# Editing a nanobody against a PD-(D/E)XK nuclease superfamily protein

The target was a bacterial PD-(D/E)XK nuclease superfamily protein: MFYDDELVAQIFKKHKFYSFLEKREVDWRNIIFKKLLPDDSIYIIINNTFFIIECKFQQVAGSVDEKLQTCDFKKKQYQKLLSSLNMEVEYVYLLSDWFRKLEYRDVLDYIISVNCRYYFEYIPLQIFGLPISNL

The starting nanobody, numbered sequentially rather than by an antibody scheme, was: QVKLQESGGGLVQPGGSLRLSCASSVPISSLDYMGWYRQAPGKQRELVAGIRSYGSTFYADSVKGRFTISRDDAKNTVFLQMNSLTTEDTAVYYCNAFRNDYEGQGDYWGQGTQVTVSS

This is the structural model for those sequences.
Amino acid sequence: MFYDDELVAQIFKKHKFYSFLEKREVDWRNIIFKKLLPDDSIYIIINNTFFIIECKFQQVAGSVDEKLQTCDFKKKQYQKLLSSLNMEVEYVYLLSDWFRKLEYRDVLDYIISVNCRYYFEYIPLQIFGLPISNL
Amino acid sequence: QVKLQESGGGLVQPGGSLRLSCASSVPISSLDYMGWYRQAPGKQRELVAGIRSYGSTFYADSVKGRFTISRDDAKNTVFLQMNSLTTEDTAVYYCNAFRNDYEGQGDYWGQGTQVTVSS
């Protein structure tokens, strides 16, 4: 991603992550014993921070709230994988407005309690440290 | 509603220092992000520095090593220490916050404080 013809972010899909690690000489097979391949996820590298963005756009009730409870484990696995690269790791859910329903308040509080984040419908550019347009 | 009030701007000579403050009407521990943007006449508003709710900071390349963002949760205030100022730092400096909760999310902006670095 570019701003004023400068590279400001690297964005890639989940399958490219292990390729990224290998290019940086990270022997990931000796760090974790099962690949992490979260569905509907993208990775963003900005200013020495590695963001894992997992998208959830459920429109009916289901087991997704239980899946939202796994963010701490996944964040810690990414932290192990990226530790030799001395990068900060952020785990973020991008949620549809469906998740504003009262039934999700406890899991949303849990996400914050384990130093993960969530945003509804969009993630503000300020969180990434990116420029914003003049209003 | 989150109200942000900047202070500490003014006129300073090149090489000098200023400290900007941004007071929040709500606990800053409840805000996902606070930060500083600046806008010179005829230019787009640009990021200067930011601090995330868990303490992680970020700086524009043009200010790294000269500016330091910090927060004081007890005072509900975010600070920008600006050292080694140059004429290119002349701008209106705006405080920005982002609030996220189950009810909604959005940006809040202060009215700005003028920083003028005279040659």

All structures and effects on binding were computed, not measured.

## CDR3, CDR2 and the target's charged residues

The first mutant, F98Y+Y102Q, changed two aromatic residues in the binder's CDR3. F98 had rested against target Y119, Y122 and P124, while Y102 had lain along target helix residues R105, L108 and D109, hydrogen-bonding to D109. The edits yielded a binder predicted to grip less firmly than the starting design, which remained the baseline. Y98 lost target Y122, and Q102 touched only target R105. Reduced coverage of the helix may have mattered, but neither edit was tested alone.

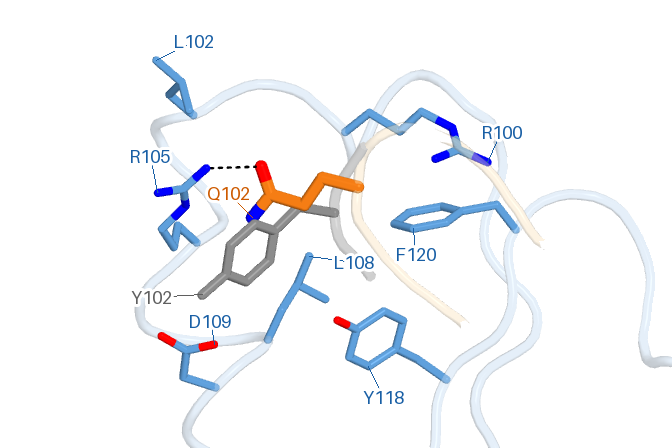
Y102Q near target R100, R105, L108 and D109, with the old side chain gray, the new one orange and target residues blue. In every panel, a dashed line is a polar contact in that particular model; the text counts only contacts that most of the models share.

S53Q+Y54E altered CDR2, where S53 had hydrogen-bonded to target R117 and Y54 had contacted target E90 and R117. When the pair was introduced into the baseline, predicted binding weakened. The mutant could not be placed reliably on the target, so repulsion between E54 and target E90 was only a conjecture.

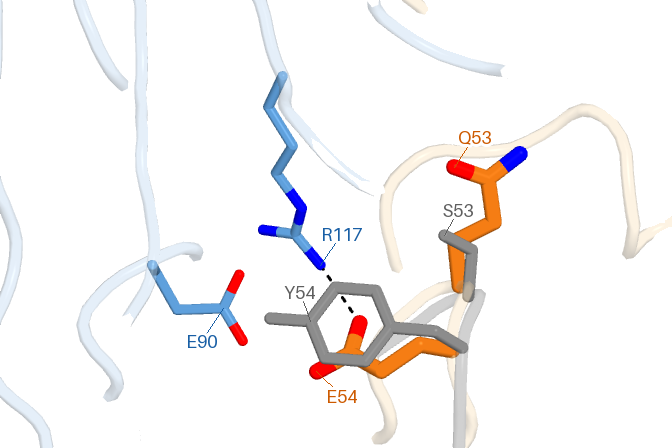
S53Q+Y54E beside target E90 and R117.

R52Q+E103Q removed two charges. R52 in CDR2 had hydrogen-bonded to the backbone of target I127, and E103 in CDR3 had formed a salt bridge with target R105. This mutant was computed to bind less strongly than the baseline. Q52 kept the backbone bond, but Q103 only grazed target R100, and binder D32 lost a hydrogen bond to target Y119. Losing either charge could have contributed.

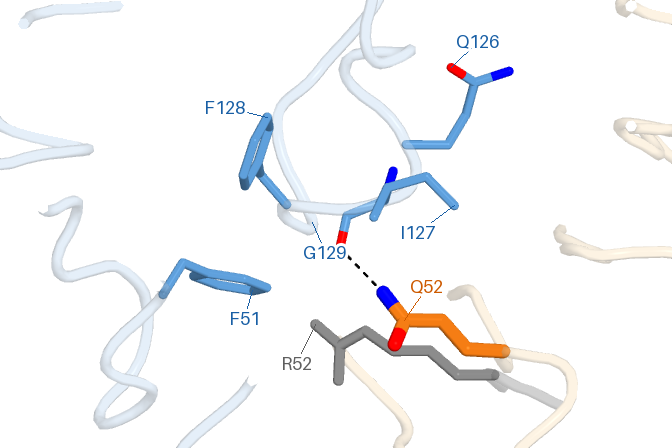
R52Q with target F51, Q126, I127 and G129.

Y102L+E103L put leucines in place of the tyrosine lying along the target helix and the glutamate paired with target R105. The binder carrying them underperformed the baseline in predicted binding. L102 kept a backbone hydrogen bond to target R100 and still met R105, but no longer reached L108 or D109, and the salt bridge vanished. Hydrophobic side chains apparently suited this largely charged patch less well.

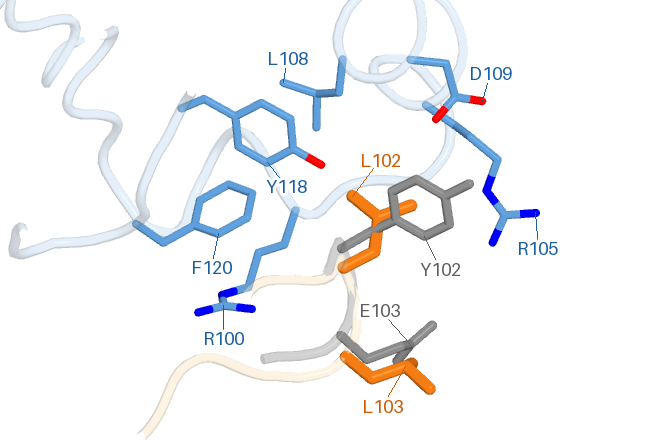
Y102L+E103L beside target R100, R105, L108 and D109.

## The strand around target Y119 and the surface near Q126

N100V replaced a CDR3 asparagine that had touched target Y119 and hydrogen-bonded to the backbone of target Y118. The predicted effect on binding was favorable, and the mutant became the baseline. V100 nestled against target Y118, Y119 and F120, suggesting that close packing on this aromatic strand was worth more than the bond it replaced. The gain came even though binder Y102 lost its hydrogen bond to target D109.

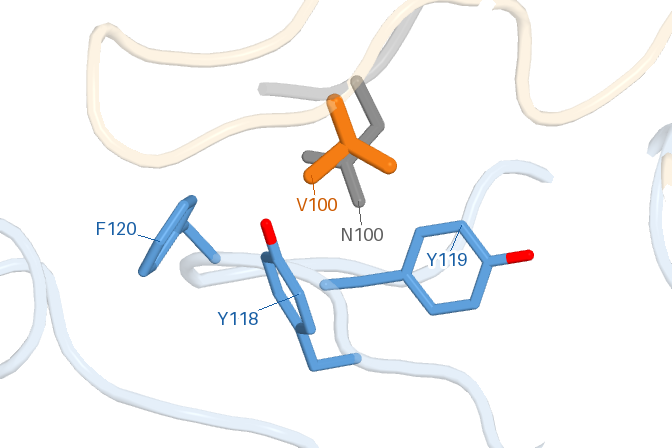
N100V against target Y118, Y119 and F120.

In D32Y+N96H, the replaced CDR1 aspartate had made a salt bridge with target R117 and a hydrogen bond to target Y119, while N96 in CDR3 had only brushed target Q126. The resulting binder was expected to hold the target less firmly than the baseline. Y32 spread across target I112, R117, Y118 and Y119, and H96 hydrogen-bonded to target Q126. These additions perhaps failed to repay the lost salt bridge and the contacts given up by framework Y37 and L47.

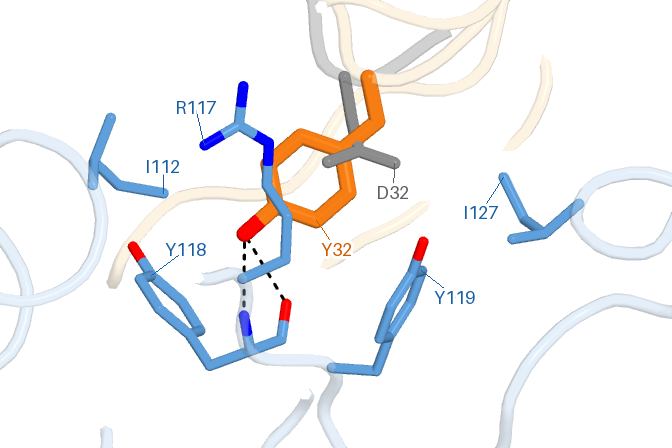
D32Y among target I112, R117, Y118 and Y119.

F58Y added a hydroxyl to a CDR2 ring that had rested on target G129. With this edit, predicted binding was essentially unchanged, and the baseline was kept. Y58 retained the contact and added a hydrogen bond to the backbone of target Q126. Such a bond may merely offset the cost of pulling both partners away from water.

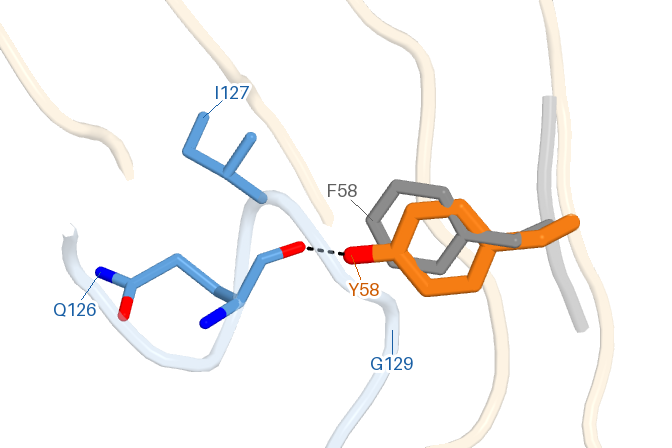
F58Y near target Q126, I127 and G129.

F98V+D101N returned to CDR3, where F98 had contacted target Y119, Y122 and P124, and D101 had skimmed target Y118 and F120. The mutant was predicted to bind more strongly than the baseline, and both edits were carried forward. V98 sat against target P124 and Q126, while N101 remained peripheral. A compact side chain at 98 may have fitted better, although this mutant alone could not separate that from the removal of a charge.

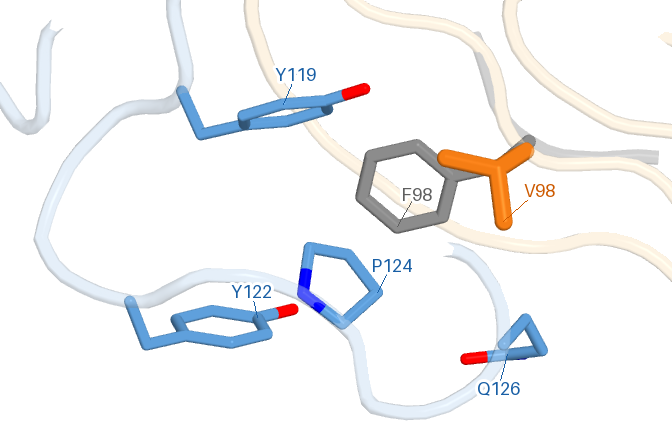
F98V with target Y119, Y122, P124 and Q126.

S53W+Q105A enlarged one side chain and trimmed another. S53 had hydrogen-bonded to target R117, while Q105 in CDR3 had lain against target Y119, F120 and P124 and bonded to the backbone of target F120 and Y122. In modelled binding, this binder fell far short of the baseline. W53 met target E90, R117 and I127, but A105 scarcely reached the target. Losing the glutamine's backbone bonds was a plausible cause, though the bulky tryptophan could also have hurt.

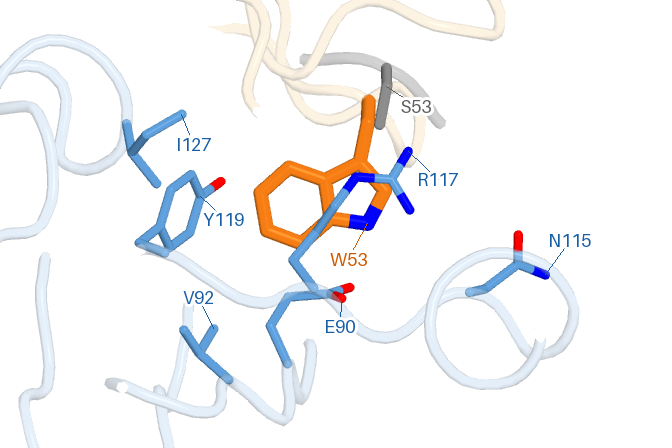
S53W among target E90, R117 and I127.

D107E lengthened a CDR3 acid that had hydrogen-bonded to target Q126. Its computed effect on binding was neutral, so D107 stayed. E107 kept that bond, added another to target Y122 and touched target P124. The cost of ordering a more flexible side chain may have cancelled these gains.

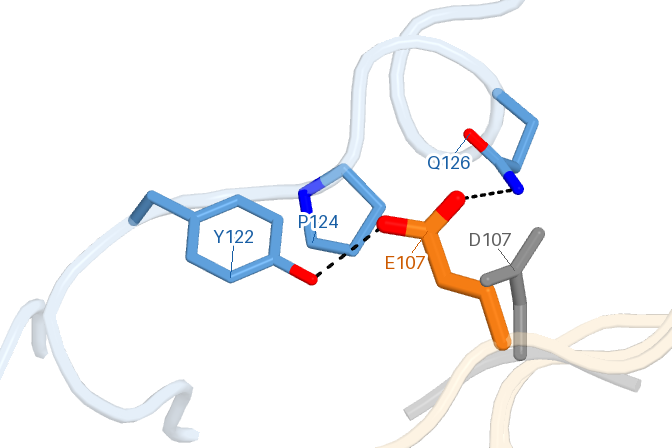
D107E beside target Y122, P124 and Q126.

F58M+N96Y replaced the ring on target G129 and an asparagine that, in this baseline, had hydrogen-bonded to target Q126. The pair gave a binder with a looser predicted grip than the baseline. Both new residues kept those partners, but binder V98 and D107 lost their contacts with target Q126, and framework Y37 traded target I132 for Q126. The larger Y96 may have disturbed an already crowded site.

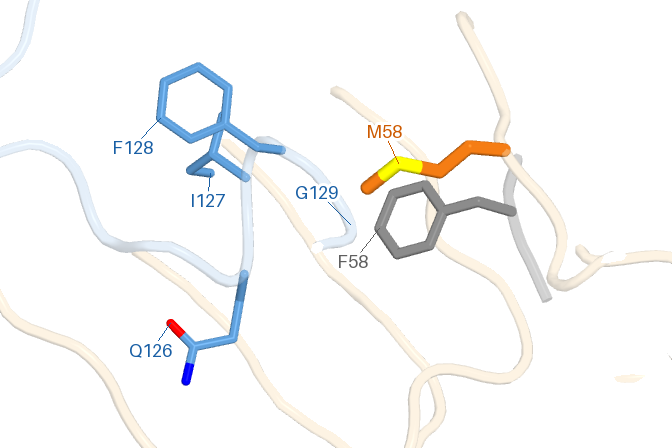
F58M near target Q126, I127, F128 and G129.

## CDR2 near target E90 and the middle of CDR3

S53Y+F58V changed the serine bonded to target R117 and the phenylalanine covering target G129. Introducing them left modelled binding about the same, and neither was adopted. Y53 leaned on target E90, R117 and I127, while V58 hardly reached target G129, so a gain and a loss may have balanced. Tolerance of a large ring at 53 also pointed toward Q105A as the main problem in S53W+Q105A, without proving it.

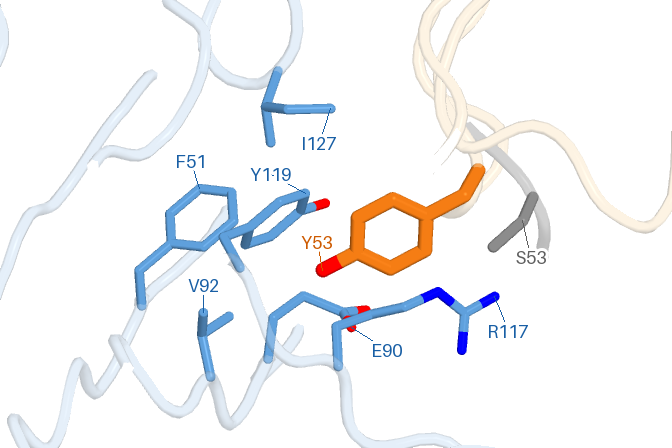
S53Y among target F51, E90, R117 and I127.

N101R+G104N altered two CDR3 residues at the margin of the interface: N101 had grazed target Y118 and F120, and G104 had grazed target R100. The mutant was computed to bind less strongly than the baseline. Both replacements remained marginal, while binder Y102 shifted its backbone bond from target R100 to Y118 and gained a bond to target D109. The contacts did not clearly explain the decline, though replacing glycine may have strained the loop.

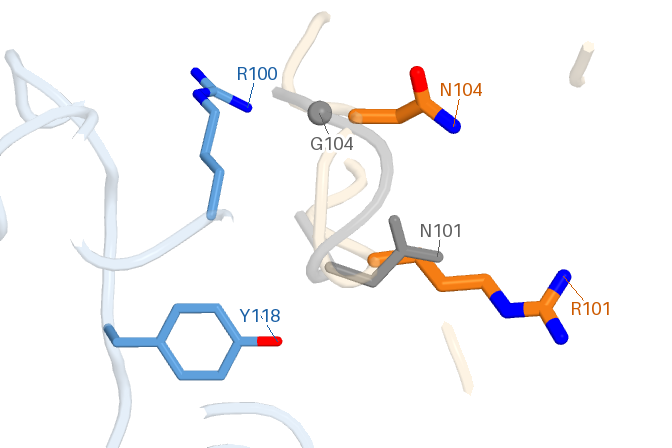
N101R+G104N near target R100 and Y118.

Y33F+R52S changed a CDR1 tyrosine that had touched target Q126 and I127, and the arginine bonded to the backbone of target I127. The binder bearing these edits trailed the baseline in predicted binding. F33 touched only target Q126, and S52 made just a glancing contact with I127. Both positions had thus loosened their hold on target I127, which may explain the result.

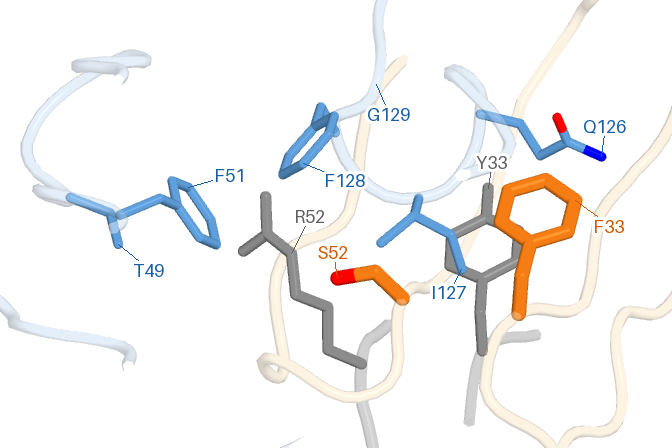
Y33F+R52S with target F51, Q126 and I127.

V100T put a hydroxyl on the CDR3 side chain lying against target Y118, Y119 and F120. The predicted effect was neutral, and valine was retained. T100 touched the same three residues, suggesting that a compact, branched shape mattered more here than being strictly nonpolar.

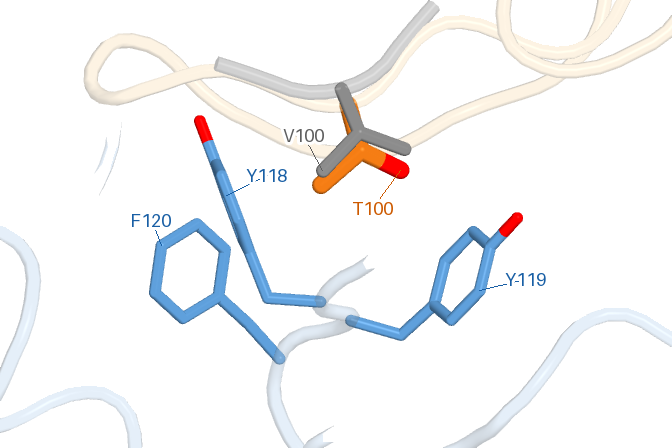
V100T against target Y118, Y119 and F120.

Y54S+S56G shrank two CDR2 residues. Y54 had lain against target E90 and R117, whereas S56 had made no lasting contact. The edits yielded a binder predicted to grip more firmly than the baseline, and both were kept. S54 hydrogen-bonded to target E90, G56 brushed target E88, and the unedited binder R52 gained salt bridges with both glutamates. Removing the ring, loosening the backbone, or both may have let the arginine reach this acidic patch.

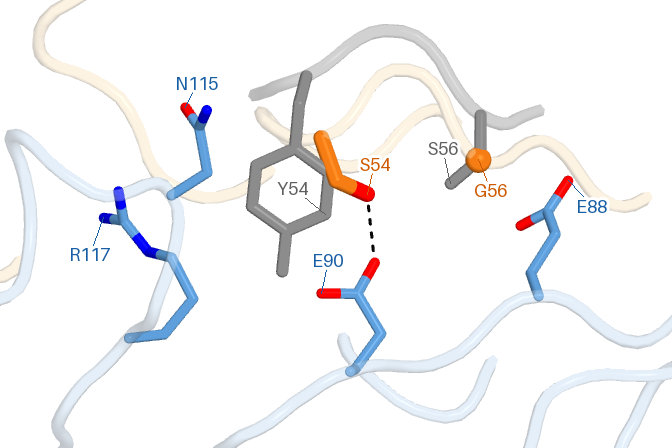
Y54S+S56G beside target E88, E90 and R117.

N101D restored the original aspartate where asparagine had lightly touched target Y118 and F120. When it was introduced, predicted binding was essentially unchanged, and the baseline stood. D101 was just as peripheral, although binder Y102 gained a hydrogen bond to target R105. This reversal suggested that F98V had supplied the earlier benefit of F98V+D101N.

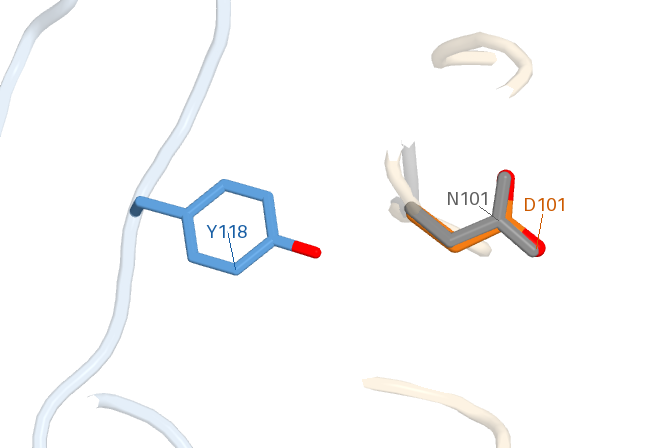
N101D near target Y118.

## The interface as a whole

The best design carried Y54S+S56G+F98V+N100V+D101N and was predicted to bind far better than the start, with a confidently modelled interface: QVKLQESGGGLVQPGGSLRLSCASSVPISSLDYMGWYRQAPGKQRELVAGIRSSGGTFYADSVKGRFTISRDDAKNTVFLQMNSLTTEDTAVYYCNAVRVNYEGQGDYWGQGTQVTVSS

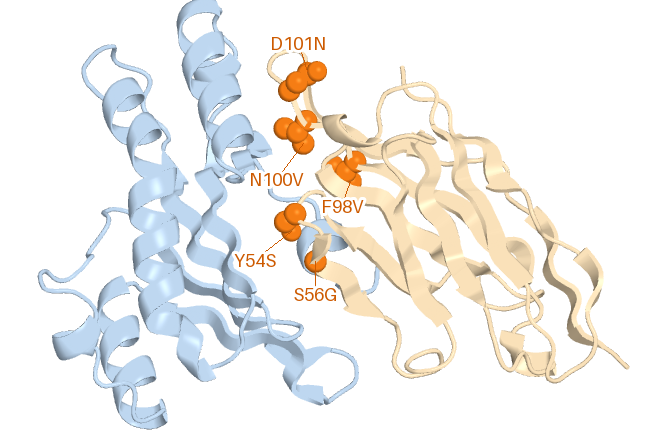
The final complex, with the target pale blue, the binder pale orange and side chains that differ from the start as orange spheres.

Along the target's aromatic strand and neighboring P124, the predictions favored compact, branched CDR3 side chains: valine or threonine at binder position 100 and probably valine at 98. Paired edits also supported keeping binder Q105 for its bonds to the target backbone, and Y102 and E103 beside target R100 and R105.

Near target E88 and E90, the predictions favored arginine at binder position 52 with small neighbors at 54 and 56. Binder D32 supplied an acid for target R117, Y33 covered target I127, and the short polar N96 and D107 shared target Q126. Binder L47 and F58 lay over target G129, and Y37 and W109 met target I132.

The predictions disfavored mutants that removed these charged partners, trimmed binder Q105, put rings at 96 or replaced G104, though each warning came from paired edits. Extra hydrogen bonds at binder positions 58 and 107 brought no predicted gain, so close fit and complementary charge appeared to matter more than simply adding contacts.